# Mutations in a nanobody designed against a 4VR domain-containing protein

The target is the 4-vinyl reductase 4VR domain-containing protein from a Planctomycetota bacterium.

Target sequence: MFKAFKATSSEVEVDGRTVLAVTSGILVADVARELLESVGMVDIKPDGWYVQQMWLDAYRRIHDYLGADTLYSIGRRIPYSAQFPDEKMFDVPSALESIDVAYHMAHRGGEIGHYKYVEAGFDHYEIHCDNPYANEFDLGIIVSLVERFRGRLQFDVRYKQAAANPDEDNACVVEIVRV

Starting nanobody, numbered sequentially: QVQLVESGGGLVQAGDSLRLSCAASGRTSGLLAAGWFRQALGKEREFVAVIRWFDGSTYYTDSVKGRFTISRDNAKNTVYLQMNSLKPEDTAVYYCARSYSYNLRVLQSPEAYNYWGQGTQVTVSS

In silico complex, binder last:
């Protein structure tokens, strides 16, 4: 069980490619970069490693100053900024399954939670999110991948279960359903 | 629970404008869309417009395209419908609605919406 914006320890690190999602491809990138700098995150390199709690502190400031819309937008950039197992991603279920793999590639040094893929039925998928990142960010990642890999198919995306009190339990379930 | 309260309806003449507002209160986390529907006397409730909350994507029924604009204000958790060049056939009770669904095609159906306002009357005289 994870609390929103709280790393499990000071030893957990996040890779620079993930952090760099805030610096390109979103409308408010300049302000988001200033908020990163306000917690000491400057000169981020794609191959660098940074204390996850510093990233989560900046992430909370982005939430508080720029709103959940911005966290959703950053989430949509993650599949283009972070490392994903691209060669294993060819349709919606394979792309969704890759989220947890990419998540664990982007972090090190301790417990980070997960994005657990569940096939709930034919053309009916769930992502069980239990991690310190905002539910809107998780949604952005999922929507981005669904849009990229759906081809001509149509899917709905919605919360099956949203976090009621993210400061105590940030887990959510997002479902993806062929329509 | 989520409560939705519409305002801004009234009686106007053809060609006039009105702006409807719909303020949401309660636990709104997880709501991904807001829409407007209308119901004329003796008719079924029909789709008017929808906005996807976080990215602002919109879709409109054909009869209001170019005349109506849906928008939202995140800070006030409020959705708006700006109605210009009003016609007598726009006369209806207007309902706002909110949904956990993302897909704009799904969101054209009233069944996709989880919370509804009580409606505001718009009457357009010739």
């Amino acid at each position: 069980m994870f609390k929103a914006f709280k790393a499990t320890s000071s030893e957990v690190e996040v890779d620079g490619r993930t952090v760099l999602a805030v610096t390109s491809g979103i409308l408010v990138a300049d302000v988001a970069r200033e908020l990163l700098e306000s917690v000491g995150m400057v000169d981020i390199k794609p191959d660098g490693w940074y204390v996850q709690q510093m990233w989560l502190d900046a992430y909370r400031r982005i939430h508080d100053y720029l709103g959940a819309d911005t966290l959703y937008s950053i989430g949509r950039r993650i599949p283009y900024s972070a490392q994903f197992p691209d060669e294993k991603m060819f349709d919606v279920p394979s792309a969704l399954e890759s989220i947890d793999v990419a998540y664990h590639m982007a972090h090190r040094g301790g417990e980070i939670g997960h994005y657990k893929y569940v096939e709930a039925g034919f053309d009916h998928y769930e992502i069980h999110c239990d991690n310190p990142y905002a539910n809107e960010f998780d949604l952005g990642i999922i929507v981005s991948l669904v849009e990229r890999f759906r081809g001509r198919l149509q899917f709905d995306v919605r919360y099956k279960q949203a976090a009621a009190n993210p400061d105590e339990d940030n887990a959510c379930v997002v479902e993806i359903v062929r329509v | 629970q989520v409560q939705l309260v519409e305002s801004g309806g009234g009686l106007v003449q053809a060609g006039d404008s009105l702006r409807l507002s719909c303020a949401a209160s309660g636990r709104t986390s997880g709501l991904l869309a807001a829409g407007w529907f209308r119901q004329a006397l003796g008719k079924e409730r029909e789709f008017v417009a929808v906005i996807r909350w976080f990215d602002g994507s919109t879709y409109y029924t054909d009869s209001v395209k170019g005349r109506f604009t849906i928008s939202r204000d995140n800070a006030k958790n409020t959705v708006y419908l700006q109605m210009n060049s009003l016609k007598p056939e726009d006369t209806a009770v207007y309902y706002c609605a909110r949904s956990y669904s993302y897909n704009l095609r799904v969101l054209q159906s009233p069944e996709a919406y989880n919370y509804w306002g009580q409606g505001t009357q718009v009457t357009v005289s010739s």

All structures and mutational effects are computed rather than measured by experiment.

## L32K and Y100L

Assuming the binder acquires L to K at position 32 and Y to L at position 100, the complex is predicted to be far less stable. In CDR1, L32 rests against target L139 and Y159, whereas Y100 in CDR3 only grazes the target. The variant has no reliable placement, plausibly because lysine brings charge into a hydrophobic contact.

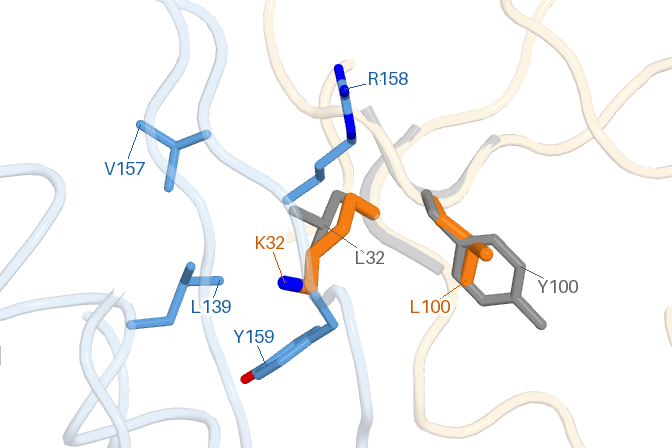
L to K at position 32 and Y to L at position 100, overlaid on the parent's pose (old side chains gray, new orange), near target L139 and Y159 (blue). Dashes in these pictures mark polar contacts in a single prediction; the text follows the consensus of the predictions, so the two can differ.

## R27G and L32E

R to G at position 27 and L to E at position 32 send predicted binding sharply down from the parent, still the starting design. R27 merely brushes target A164, so charge beside target L139 and Y159 is again the likelier reason that no dependable complex emerges.

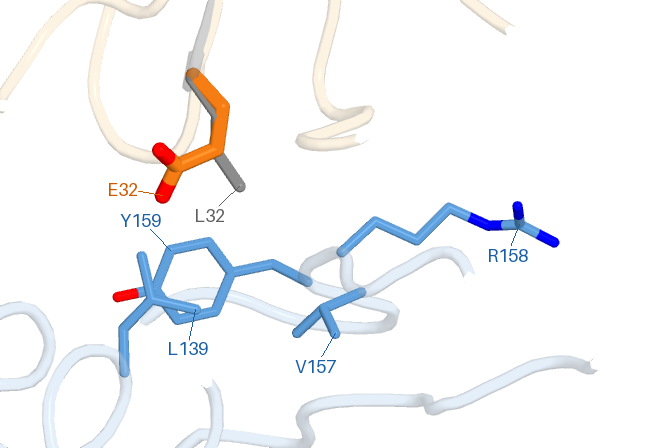
L to E at position 32, overlaid on the parent's pose, near target L139 and Y159.

## S29G and R105S

S to G at position 29 and R to S at position 105 register as possibly neutral for predicted affinity. Neither residue at position 29 holds a lasting contact. S105 gives up the arginine's packing against target Q154, which appears dispensable. The parent is retained.

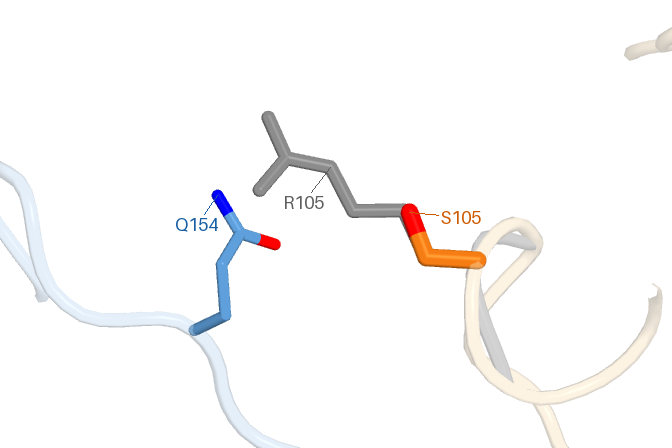
R to S at position 105, with target Q154.

## S101R and Y102F

For S to R at position 101 and Y to F at position 102, the prediction is greatly reduced binding. S101 hydrogen-bonds to target D156. Y102 lies against target V143 and V157, pairs backbones with V157 and hydrogen-bonds to E147. The variant cannot be placed reliably, which could reflect arginine's bulk or the loss of either hydroxyl.

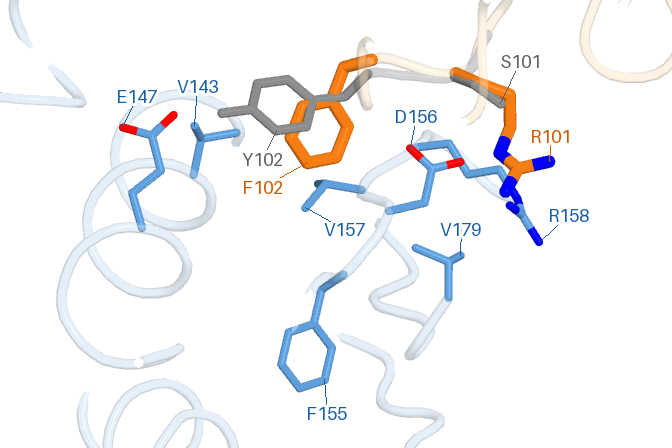
S to R at position 101 and Y to F at position 102, overlaid on the parent's pose, near target E147 and D156.

## G30M and N103F

With G to M at position 30 and N to F at position 103, modelled association seems to deteriorate severely. G30 skims target Y159, while N103 hydrogen-bonds to target Q154 and the F155 backbone. A phenyl ring cannot replace those bonds, which may explain the uncertain placement, although methionine could also crowd the interface.

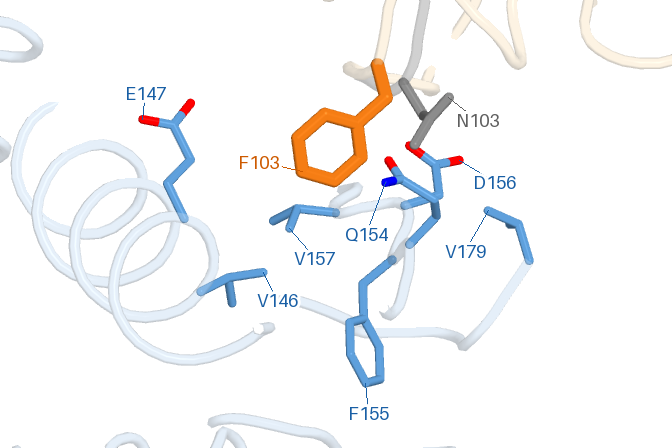
N to F at position 103, with target Q154, F155 and D156.

## G30S and D55E

Together, G to S at position 30 and D to E at position 55 are strongly favorable for predicted binding. S30 packs against target Y159, which glycine hardly reaches. In CDR2, D55 only grazes target Y72, whereas E55 lies against it and forms a salt bridge with target R76. The extra methylene probably supplies the reach, despite the like charge of nearby target E147. This variant becomes the parent.

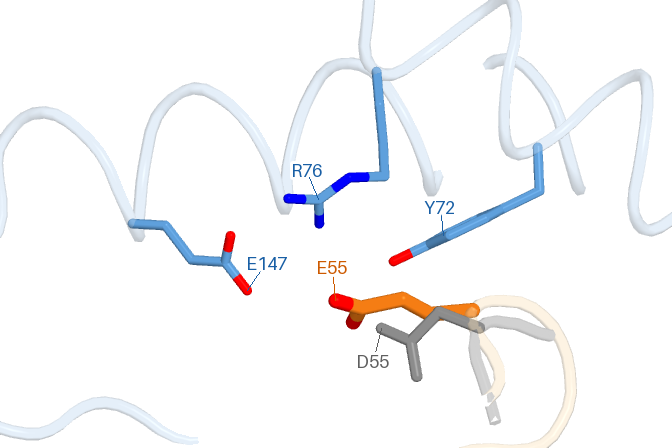
D to E at position 55, with target Y72, R76 and E147.

## Y102M and V106P

Given Y to M at position 102 and V to P at position 106, the complex is expected to be about as stable as before. M102 keeps the backbone bonds and the packing against target V143 and V157 but loses target E147. P106, like valine, meets target V179. Gains elsewhere, including backbone pairing of binder Y100 with target Y159, may offset losses such as the salt bridge from binder R52 to target E147. Neither mutation is kept.

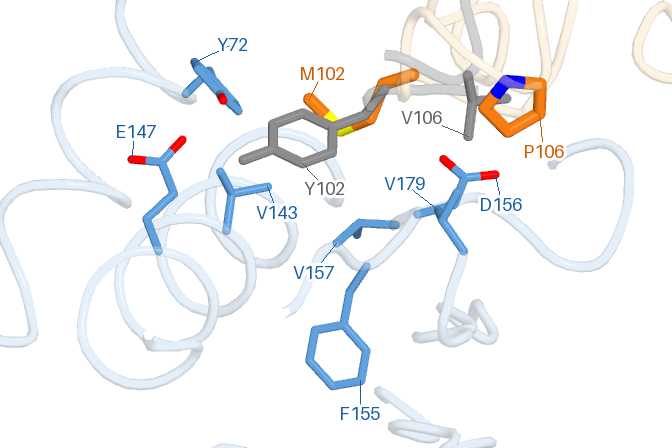
Y to M at position 102 and V to P at position 106, with target V143, V157 and V179.

## Y102W and N103R

Y to W at position 102 and N to R at position 103 put predicted binding far below the parent's. The original residues hydrogen-bond along target Q154 to V157. Enlarging either could disturb this fit to the strand, and the variant finds no convincing position.

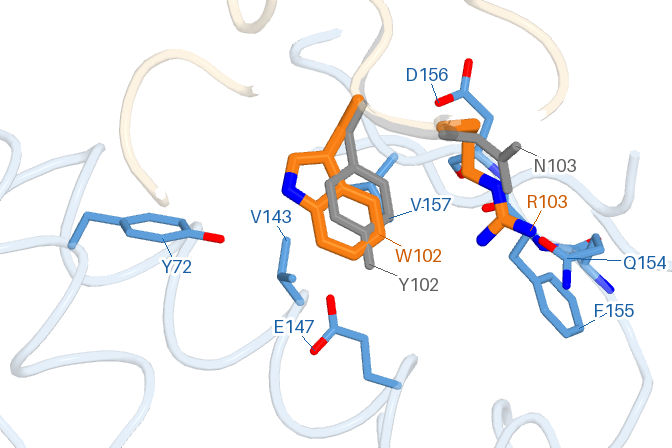
Y to W at position 102 and N to R at position 103, overlaid on the parent's pose, near target Q154 to V157.

## L32I and Y102W

L to I at position 32 and Y to W at position 102 register as a predicted affinity gain. I32 preserves the packing against target L139 and Y159. W102 covers target V143, E147 and V157 and retains the backbone bonds, although E147 loses its bonds to binder positions 52 and 102. The contacts do not readily explain the gain. Since tryptophan is accommodated here, R103 is the likelier liability in the preceding variant. Both mutations pass into the new parent.

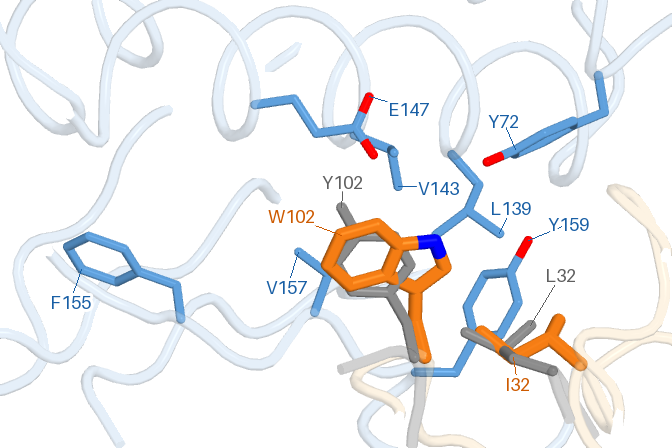
L to I at position 32 and Y to W at position 102, with target L139, V143, E147 and Y159.

## R27K and E55L

For R to K at position 27 and E to L at position 55, the computed outcome is much weaker binding. R27 hydrogen-bonds to the target A164 backbone, and E55 bonds to target Y72 and R76. Leucine can form neither of glutamate's polar links, a plausible reason why no trustworthy arrangement appears.

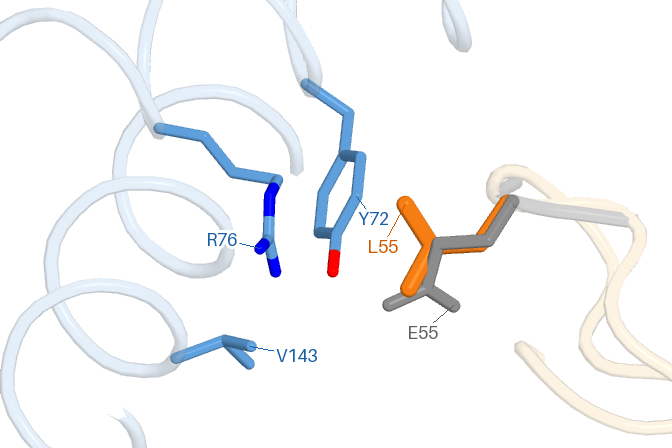
E to L at position 55, overlaid on the parent's pose, near target Y72 and R76.

## E55Y and S101N

With E to Y at position 55 and S to N at position 101, predicted association seems to worsen greatly. Tyrosine lacks the charge that pairs with target R76, and asparagine may not fit where serine bonds to target D156. The variant's placement is uncertain, and either mutation could be responsible.

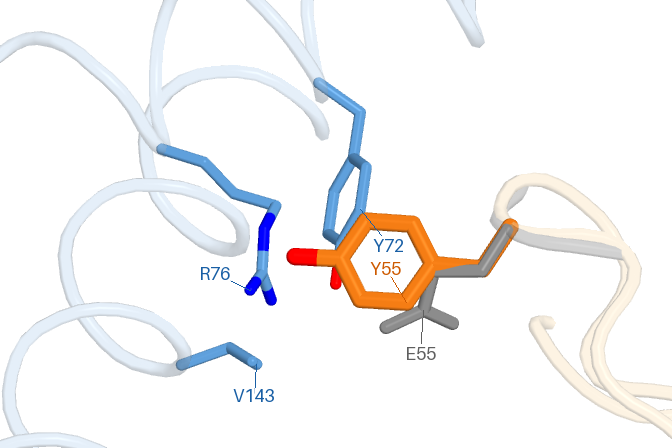
E to Y at position 55, overlaid on the parent's pose, near target Y72 and R76.

## S29T and I32T

S to T at position 29 and I to T at position 32 are jointly very unfavorable for predicted binding. Position 29 stays peripheral, but T32 scarcely reaches target L139 and Y159, and binder E55 loses its salt bridge to target R76. Threonine is probably too small and polar to replace isoleucine.

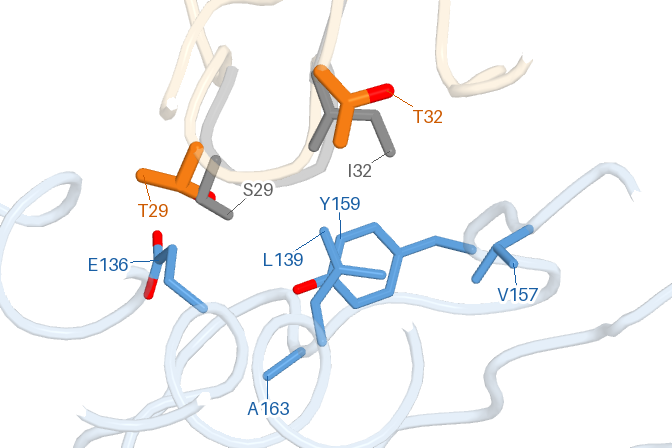
S to T at position 29 and I to T at position 32, with target E136, L139 and Y159.

## S30G and E55D

If the binder reverts through S to G at position 30 and E to D at position 55, the modelled complex is less stable. G30 largely loses contact with target Y159. D55 still rests on target Y72 but bonds to neither Y72 nor R76, suggesting that length matters alongside charge. New hydrogen bonds from binder S29 and W102 apparently do not compensate.

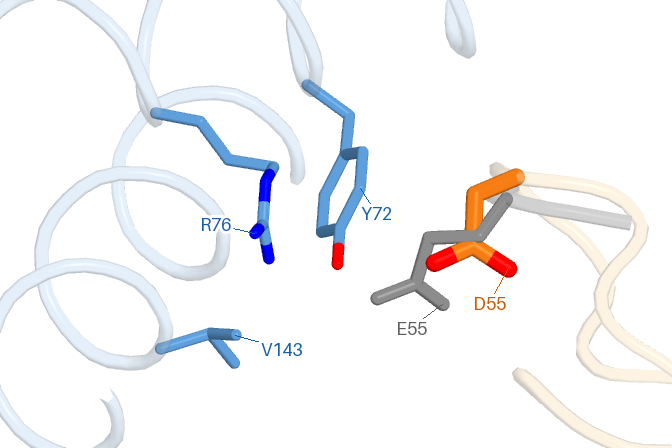
E to D at position 55, with target Y72 and R76.

## S30I and S101E

S to I at position 30 and S to E at position 101 drive predicted binding steeply down from the parent, leaving no well-defined complex. Glutamate replaces a hydrogen-bond partner of target D156 with a like charge, probably causing repulsion. Branched isoleucine may also fit poorly where serine meets target Y159.

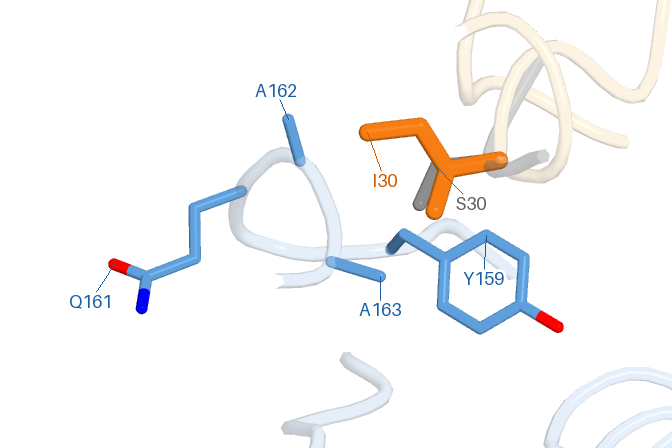
S to I at position 30, overlaid on the parent's pose, near target Y159 and A162.

## S30F and V106H

S to F at position 30 and V to H at position 106 are together unfavorable for predicted binding. F30 keeps target Y159 and adds A162, while H106 keeps target D156 but loses V179. Binder E55 also loses its salt bridge to target R76. These losses may outweigh the added packing, and the parent stands.

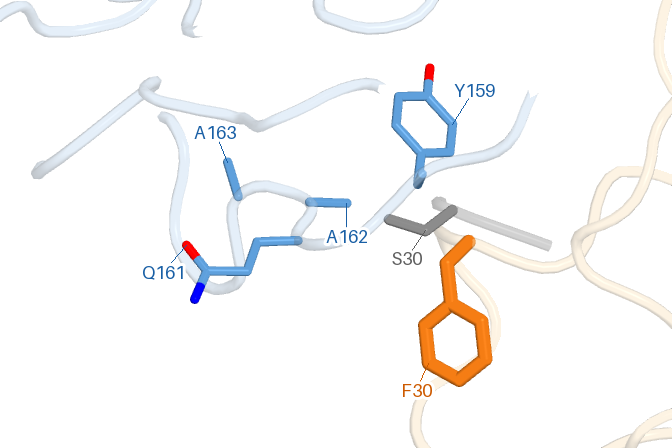
S to F at position 30, with target Y159 and A162.

## Final design and target preferences

The best design carries G to S at position 30, L to I at position 32, D to E at position 55 and Y to W at position 102. Its interface is modelled with confidence, and it is predicted to bind far better than the starting nanobody.

Final sequence: QVQLVESGGGLVQAGDSLRLSCAASGRTSSLIAAGWFRQALGKEREFVAVIRWFEGSTYYTDSVKGRFTISRDNAKNTVYLQMNSLKPEDTAVYYCARSYSWNLRVLQSPEAYNYWGQGTQVTVSS

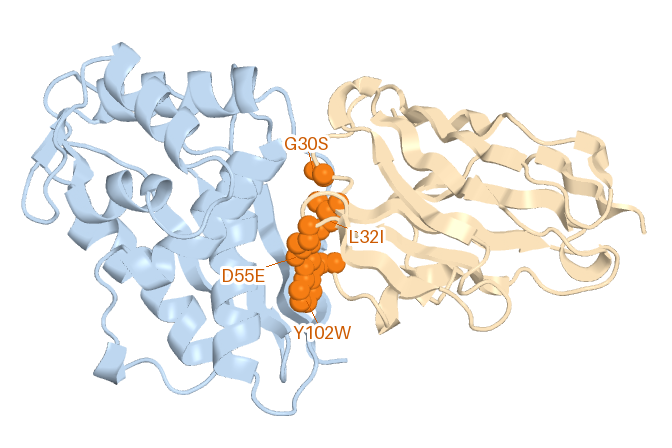
The final complex, with the target pale blue, the binder pale orange and the mutated side chains as orange spheres.

Because mutations come in pairs, preferences at single positions are inferred. The predictions favor an aliphatic residue at binder position 32 against target L139 and Y159, a small serine at 30, and a glutamate at 55 that reaches target R76. Binder F54, never varied, packs against the target's helices.

In CDR3, they favor backbone pairing with the target strand through positions 100 and 102, and a sizeable hydrophobic side chain at 102, where tryptophan, tyrosine and methionine all fit. Compact, polar S101 and N103 supply hydrogen bonds around target D156, and V106 covers target V179. Binder positions 29 and 105 appear permissive.

The predictions disfavor charged or polar residues at position 32, shorter or uncharged residues at 55, and larger residues at 101, 103 and possibly 30.